Single-residue replacements in a minibinder against threonylcarbamoyl-AMP synthase

The target was threonylcarbamoyl-AMP synthase from Gammaproteobacteria.

Target sequence: MHSRWRASQLATSLCAGGVVACPAEGVWGLSCDPFDEGAVLDLLAMKQREVSKGLILVGASSDVFADVLSDLSSEQREAMLGSWPGPNTWLVPHRGCFPSWVTGDSDEVAIRVTSSPALAALCSAFGGPLVSTSANPAGLPPPHSIWELRRYFGTALPAFPGAIDPTGKPSTIRRVEDGSVIRG

Starting binder sequence: EPMDREDLIDEVKGQLESAFKNPKIKDFSSLPISGKDVEIITKLIAKEGGVPEDEVRAVIFEVLKAQ

Folding the sequences together gives this model.
């Protein structure tokens, strides 16, 4: 069982524009409020990542993505919903529903309903979707333990304590428009 | 606000789990936990959770023995 107290404390930090670490699908991730430009820019700086490349959004349920799901065909929604919760990220047309510091230069946004219990609890406590990306600077491997995470970012970075899922791999990325697999 | 006892138990389990790469912990009693590791976790939780160190340490040992 995950700490409700810790989820609440981290959600408060997210609401205040903080970046937090959390066990995600197969690796430790960094999360922040996608609608807080300062938080997203801080997260991108930690990763040494260009804003143009875009970021993945995660939720505890598909309800947080309703605006982008409403324009998809029933077949497309069924395919996405059938893959979730799980390590399946989908690129969908964002239609202006998310800010440019999340979508980058793309007409699509990457979304996932997470199967990580810690990340789902964090999303629920926050009350909306969160940015989620591997917790490593550019060119370095994603961390699989809190010790690797702390080596990258120090001890001051708030972290949701928990284990990485032993099935242990990053999400598959698929494009909803044509079904293509971008990352297997 | 300070952790209640259920929160403290959950937090202790999470900290023990996060200390180990990749495994889902099923048996806390088999972990290679040093006295130094116990003190690091104790001080972290006590400081952040507003809970006396003795209470945190007691819960750590309860979790370690409960398996």
């Amino acid at each position: 069982m995950h700490s409700r107290w810790r989820a609440s404390q981290l959600a408060t930090s997210l609401c205040a524009g903080g970046v937090v670490a959390c066990p995600a699908e197969g690796v430790w991730g960094l999360s922040c409020d996608p609608f807080d430009e300062g938080a997203v820019l801080d997260l991108l700086a930690m990763k040494q990542r260009e804003v143009s490349k875009g970021l993945i959004l995660v939720g505890a349920s598909s309800d947080v993505f309703a605006d982008v799901l409403s324009d998809l065909s029933s077949e497309q929604r069924e395919a996405m919903l059938g893959s979730w919760p799980g390590p399946n990220t989908w690129l969908v047309p964002h239609r202006g529903c998310f800010p440019s510091w999340v979508t980058g230069d793309s007409d699509e946004v990457a979304i996932r309903v997470t199967s990580s219990p810690a990340l789902a609890a964090l999303c629920s406590a926050f009350g909306g979707p969160l940015v989620s990306t591997s917790a490593n600077p550019a060119g370095l491997p994603p961390p699989h333990s809190i010790w690797e995470l702390r080596r990258y970012f120090g001890t001051a970075l708030p972290a949701f304590p928990g284990a990485i899922d032993p099935t242990g791999k990053p999400s598959t990325i698929r494009r909803v428009e044509d079904g293509s697999v971008i990352r297997g | 606000e300070p952790m209640d006892r259920e929160d403290l138990i959950d937090e202790v389990k999470g900290q023990l789990e996060s200390a180990f790469k990749n495994p889902k912990i099923k048996d806390f009693s088999s972990l290679p936990i040093s006295g130094k590791d116990v003190e690091i976790i104790t001080k972290l939780i006590a400081k952040e959770g507003g809970v006396p160190e003795d209470e945190v340490r007691a819960v750590i040992f309860e979790v370690l023995k409960a398996q």

All structures and effects on binding described here came from computation, and none was measured in an experiment.

Trial 1. Binder glycine 14, in the first helix, was changed to valine. Its backbone had been hydrogen-bonded to that of target Gly162. Predicted binding was much weaker, and the starting sequence remained the working design. The variant could not be placed on the target with confidence. The close approach of the backbones probably left no room for a branched side chain.

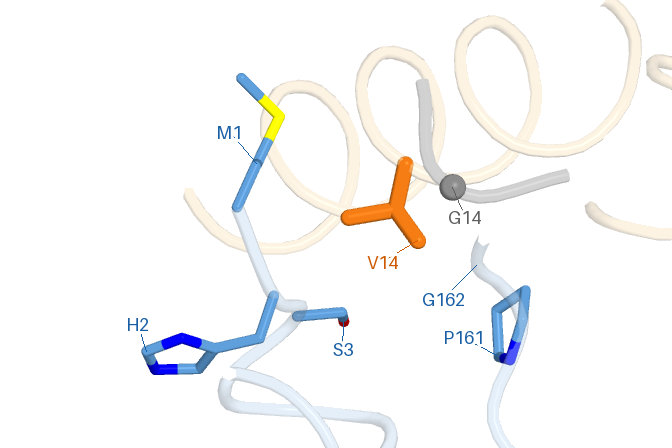
Glycine 14 to valine near target Met1, His2, Ser3, Pro161 and Gly162, with the old residue in gray, the new side chain in orange and target residues in blue. Only one of the repeated predictions is pictured each time, with dashes for its possible hydrogen bonds; the description keeps to bonds found in a majority of the models.

Trial 2. The replacement was glutamate 11 to arginine, in the binder's first helix. Glu11 had formed a hydrogen bond with target Ser3 and lain against target Arg6 in a salt bridge. A large predicted loss followed, and glutamate was retained. No reliable binding arrangement emerged, most likely because reversing the charge turned attraction to Arg6 into repulsion.

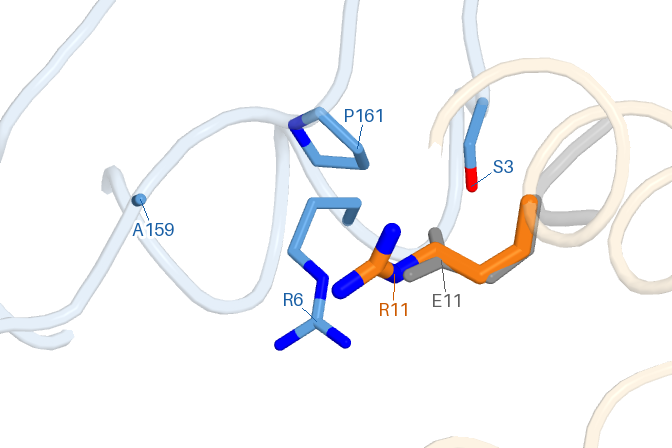
Glutamate 11 to arginine, overlaid on the earlier design's pose, with target Ser3, Arg6, Ala159 and Pro161.

Trial 3. Binder serine 18, a first-helix residue nestled against target Trp28, Ile146, Pro161 and Gly162, was changed to aspartate. Predicted binding was about the same, and serine was kept. The binder shifted, with Asp18 touching target Ser145 and hydrogen-bonding to the Ile146 backbone. Binder Gln15 and Glu17 gained hydrogen bonds to target Arg150 and the Ala163 backbone, respectively, while binder Glu11 lost its bond to target Ser3. The gains and losses may have offset one another.

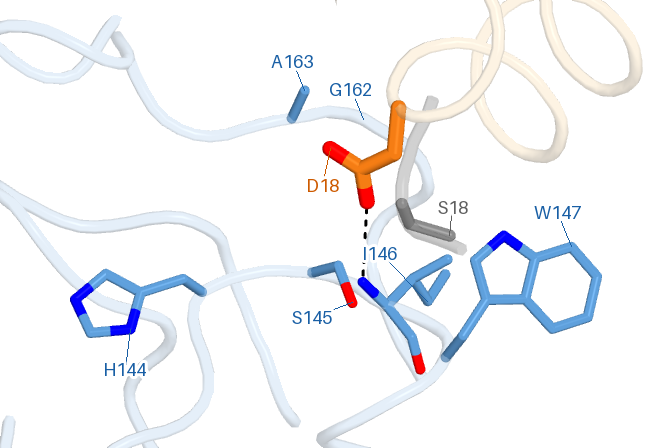
Serine 18 to aspartate, with the old binder overlaid on the new pose, near target His144 through Trp147, Gly162 and Ala163.

Trial 4. Aspartate 10 to glutamate lengthened a side chain of the binder's first helix that had rested on target Met1, His2 and Ser3. There was no appreciable predicted gain or loss, and the replacement was set aside. Glu10 touched only Ser3, suggesting that this position's contacts with Met1 and His2 contributed little.

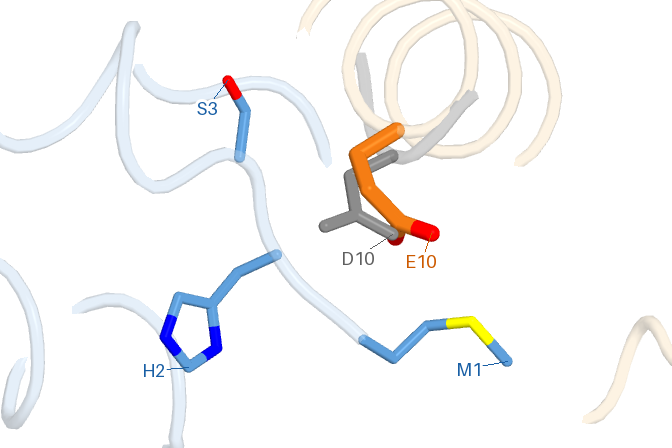
Aspartate 10 to glutamate beside target Met1, His2 and Ser3.

Trial 5. In the binder's N-terminal loop, proline 2, which had only grazed target Trp5, was changed to valine. Predicted binding hardly moved, so proline stayed. Val2 made no lasting contact, and a hydrogen bond from the binder's Ala19 backbone to target Trp147 disappeared. Neither the proline nor that bond seemed essential.

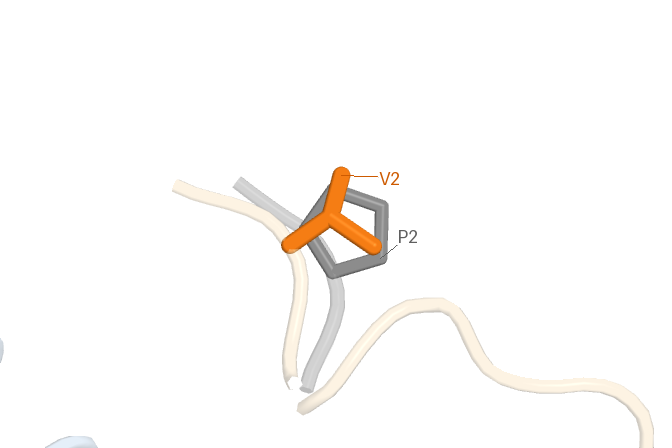
Proline 2 to valine, with no target residue near enough to be drawn.

Trial 6. The replacement was methionine 3 to tyrosine, in the same binder loop, where Met3 had lain against target Trp5. The predicted loss was large, and the working design was left unchanged. The variant had no dependable placement on the target. A flexible methionine may have fitted the tryptophan surface in a way that a rigid ring could not.

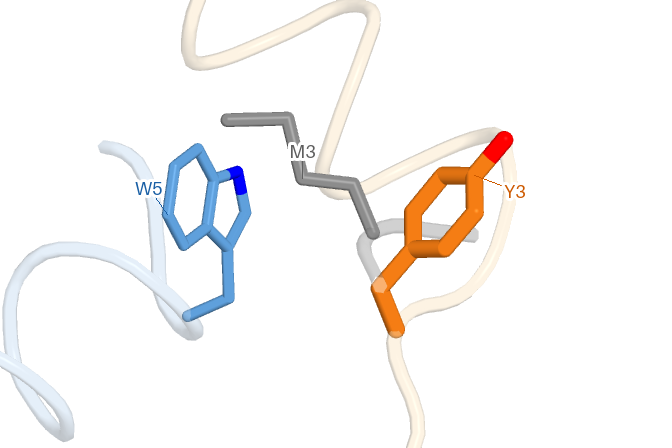
Methionine 3 to tyrosine beside target Trp5.

Trial 7. Binder glutamate 17, which had touched target Gly162 from the first helix, was changed to isoleucine. Predicted binding was essentially unchanged, and the replacement was not adopted. Ile17 contacted target Gly162 and Ala163, and binder Glu11 reached target Trp5, but binder Gly14 lost its backbone hydrogen bond to Gly162. Added packing may have compensated for that bond, and a charge at position 17 appeared dispensable.

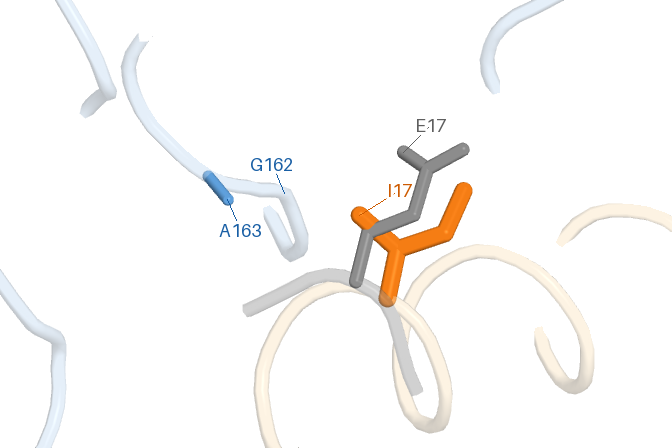
Glutamate 17 to isoleucine beside target Gly162 and Ala163.

Trial 8. Glutamine 15 to tyrosine altered a residue of the binder's first helix that had contacted target Pro161. Predicted binding was stronger, and this variant became the working design. Tyr15 kept the proline contact, packed against target Trp147 and hydrogen-bonded to target Arg150. Elsewhere, binder Ile40 met Trp147 and binder Glu11 settled against target Ser3 and Trp5, while binder Asp10, Glu17 and Ala19 gave up contacts. Tyrosine probably suited this site because its ring could cover nonpolar surface while its hydroxyl engaged the arginine.

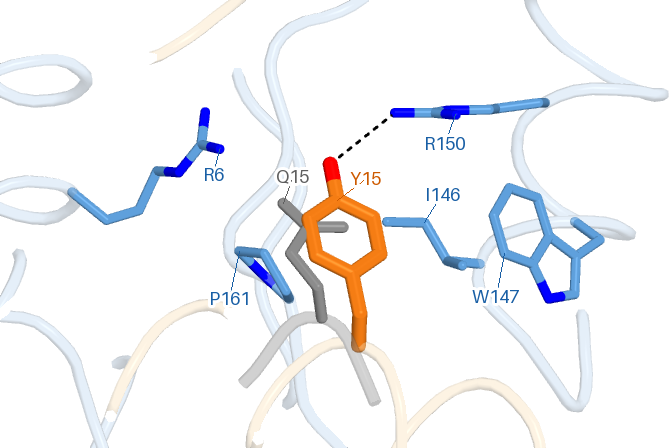
Glutamine 15 to tyrosine among target Arg6, Ile146, Trp147, Arg150 and Pro161.

Trial 9. Binder serine 18, now lying against target Ile146 and Gly162, was changed to glutamate. The result was a predicted loss, and serine was retained. Glu18 only brushed target His144, Ser145, Trp147 and Ala163. Binder Lys21 lost its contact with Ser145 and its salt bridge to target Glu148, and binder Pro23 left target Pro166. Since aspartate had been tolerated in the starting design, the extra length seemed a likelier cause than charge alone.

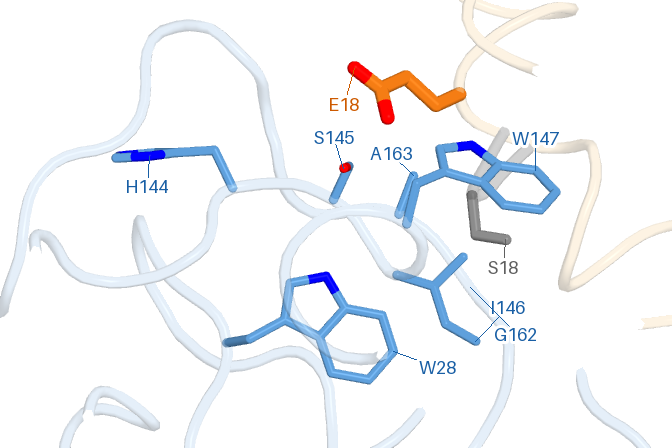
Serine 18 to glutamate among target Trp28, His144 through Trp147, Gly162 and Ala163.

Trial 10. Methionine 3 to tryptophan enlarged the binder loop residue that had rested on target Trp5. Predicted binding became far weaker, and the replacement was discarded. As with tyrosine, no well-defined complex was obtained. Together, the two variants suggested that this position accommodated bulky rings poorly, even beside an aromatic partner.

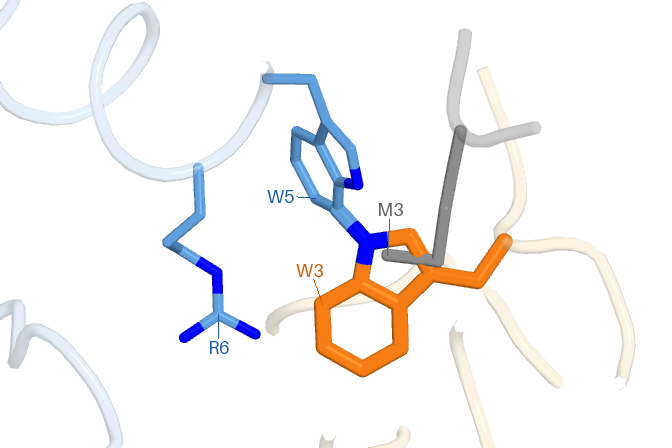
Methionine 3 to tryptophan near target Trp5 and Arg6.

Trial 11. Glutamate 11 to arginine was tried in the binder carrying Tyr15. Here Glu11 had contacted target Ser3, Trp5 and Arg6, with a hydrogen bond to the serine and a salt bridge to the arginine. The predicted loss was again large, and Glu11 stayed. The binder's position became uncertain, so the tyrosine apparently could not make up for a positive charge facing Arg6.

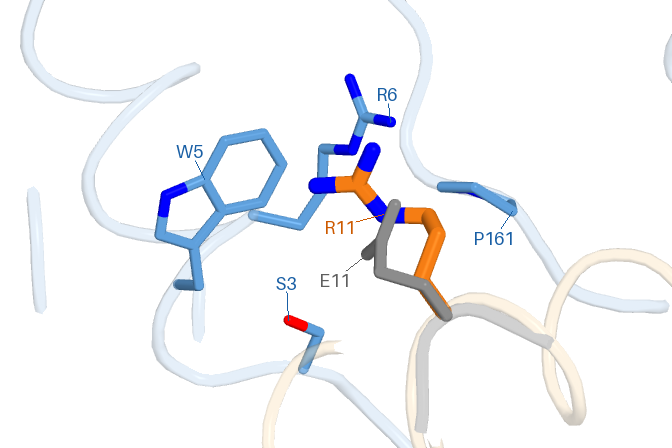
Glutamate 11 to arginine, overlaid on the earlier design's pose, with target Ser3, Trp5, Arg6 and Pro161.

Trial 12. Binder tyrosine 15 was changed to glutamate. From the first helix, the tyrosine had packed against target Trp147 and Pro161 and hydrogen-bonded to target Arg150. Predicted binding was much weaker, and tyrosine was kept. No convincing bound arrangement remained. Although glutamate could in principle have paired with Arg150, the preference for tyrosine over both glutamine and glutamate suggested that ring packing mattered more here.

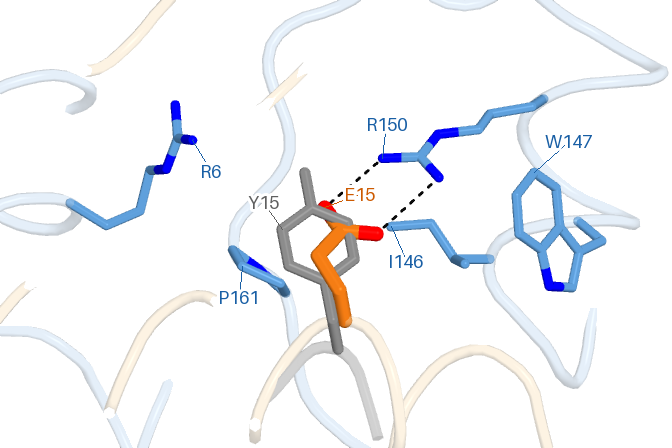
Tyrosine 15 to glutamate among target Arg6, Ile146, Trp147, Arg150 and Pro161.

Trial 13. Lysine 26 to glutamate reversed the charge of a binder loop residue that had made no persistent contact with the target. A large predicted gain resulted, and the replacement joined Tyr15 in the working design. Glu26 likewise lacked any lasting contact. Binder Glu17 regained target Gly162 and binder Pro23 lost target Pro166, but these small changes did not explain the result. Longer-range attraction to the target's arginines, or an altered loop conformation, may have contributed.

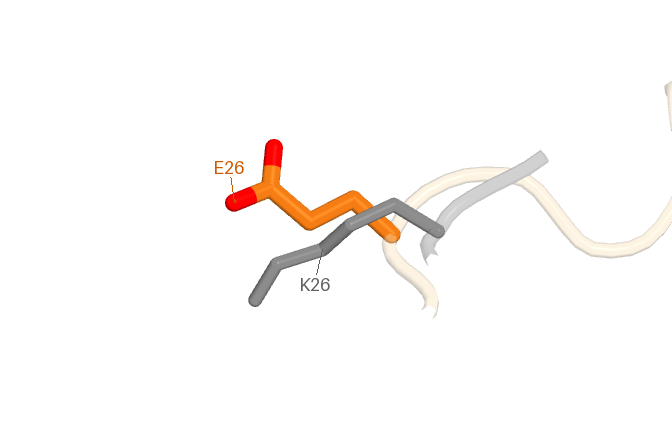
Lysine 26 to glutamate, with no target residue near enough to be drawn.

Trial 14. Glutamate 17 to aspartate shortened a side chain of the binder's first helix that had rested on target Gly162. Predicted binding was far weaker, and glutamate was retained. Asp17 only skimmed target Gly162 and Ala163. Because uncharged isoleucine had been tolerated earlier, the likely cause was reduced packing, perhaps together with aspartate's lower tendency to form a helix.

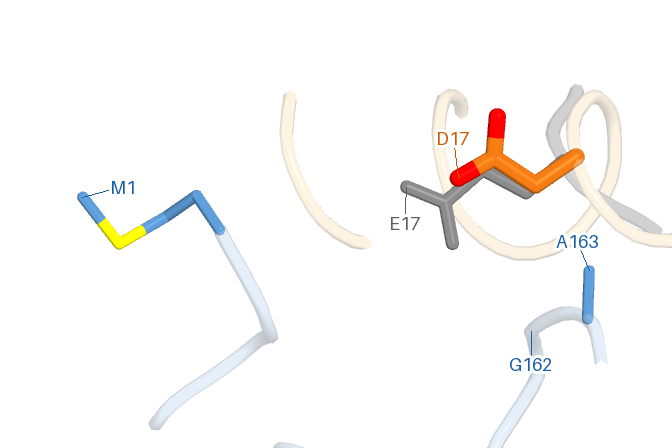
Glutamate 17 to aspartate near target Met1, Gly162 and Ala163.

Trial 15. Binder alanine 19, which had made only glancing contact with target Trp147 from the first helix, was changed to leucine. This brought a predicted gain, and the replacement entered the working design. Leu19 also touched Trp147 only lightly, so the contacts offered no clear explanation. The larger nonpolar side chain may have steadied the binder's own packing near that tryptophan.

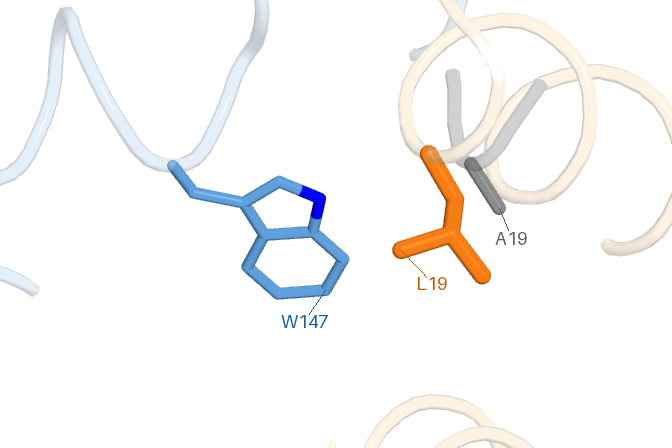
Alanine 19 to leucine beside target Trp147.

The best design overall combined glutamine 15 to tyrosine, lysine 26 to glutamate and alanine 19 to leucine. Its predicted binding was far stronger than that of the starting sequence, and its interface was modelled with confidence.

Final binder sequence: EPMDREDLIDEVKGYLESLFKNPKIEDFSSLPISGKDVEIITKLIAKEGGVPEDEVRAVIFEVLKAQ

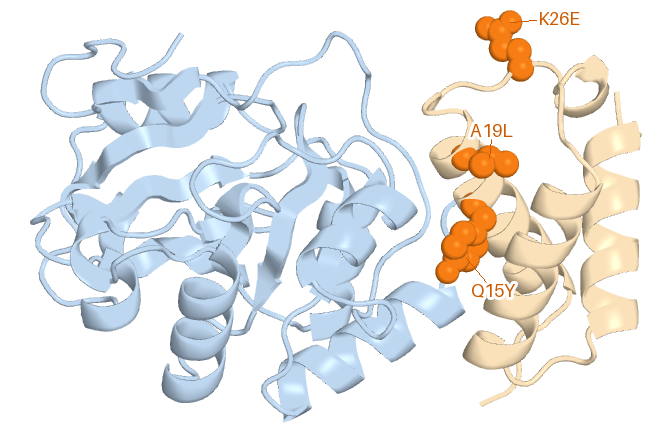
The whole final complex, with the target in pale blue, the binder in pale orange and the side chains that differ from the start as orange spheres.

The predictions favored a binder whose first helix carried most of the interface. Along it, they favored glycine at position 14 for a close approach to target Gly162, an acidic Glu11 opposite target Arg6, and an aromatic Tyr15 spanning target Ile146, Trp147, Pro161 and Arg150. Position 17 suited a side chain able to pack against Gly162, and position 18 a short polar one, with the final serine hydrogen-bonding to the Ile146 and Gly162 backbones. Flexible Met3 was preferred against target Trp5, while nonpolar Leu19 and acidic Glu26 were favored for less certain reasons. In the binder's second helix, Ile40, Ile41 and Leu44 covered target Trp147, and Glu48 paired with target Arg6 and Arg150, although these positions were not varied.

The predictions disfavored a branched side chain at binder position 14, a positive charge at 11, large rings at 3, glutamate at 15 or 18, and shortening to aspartate at 17.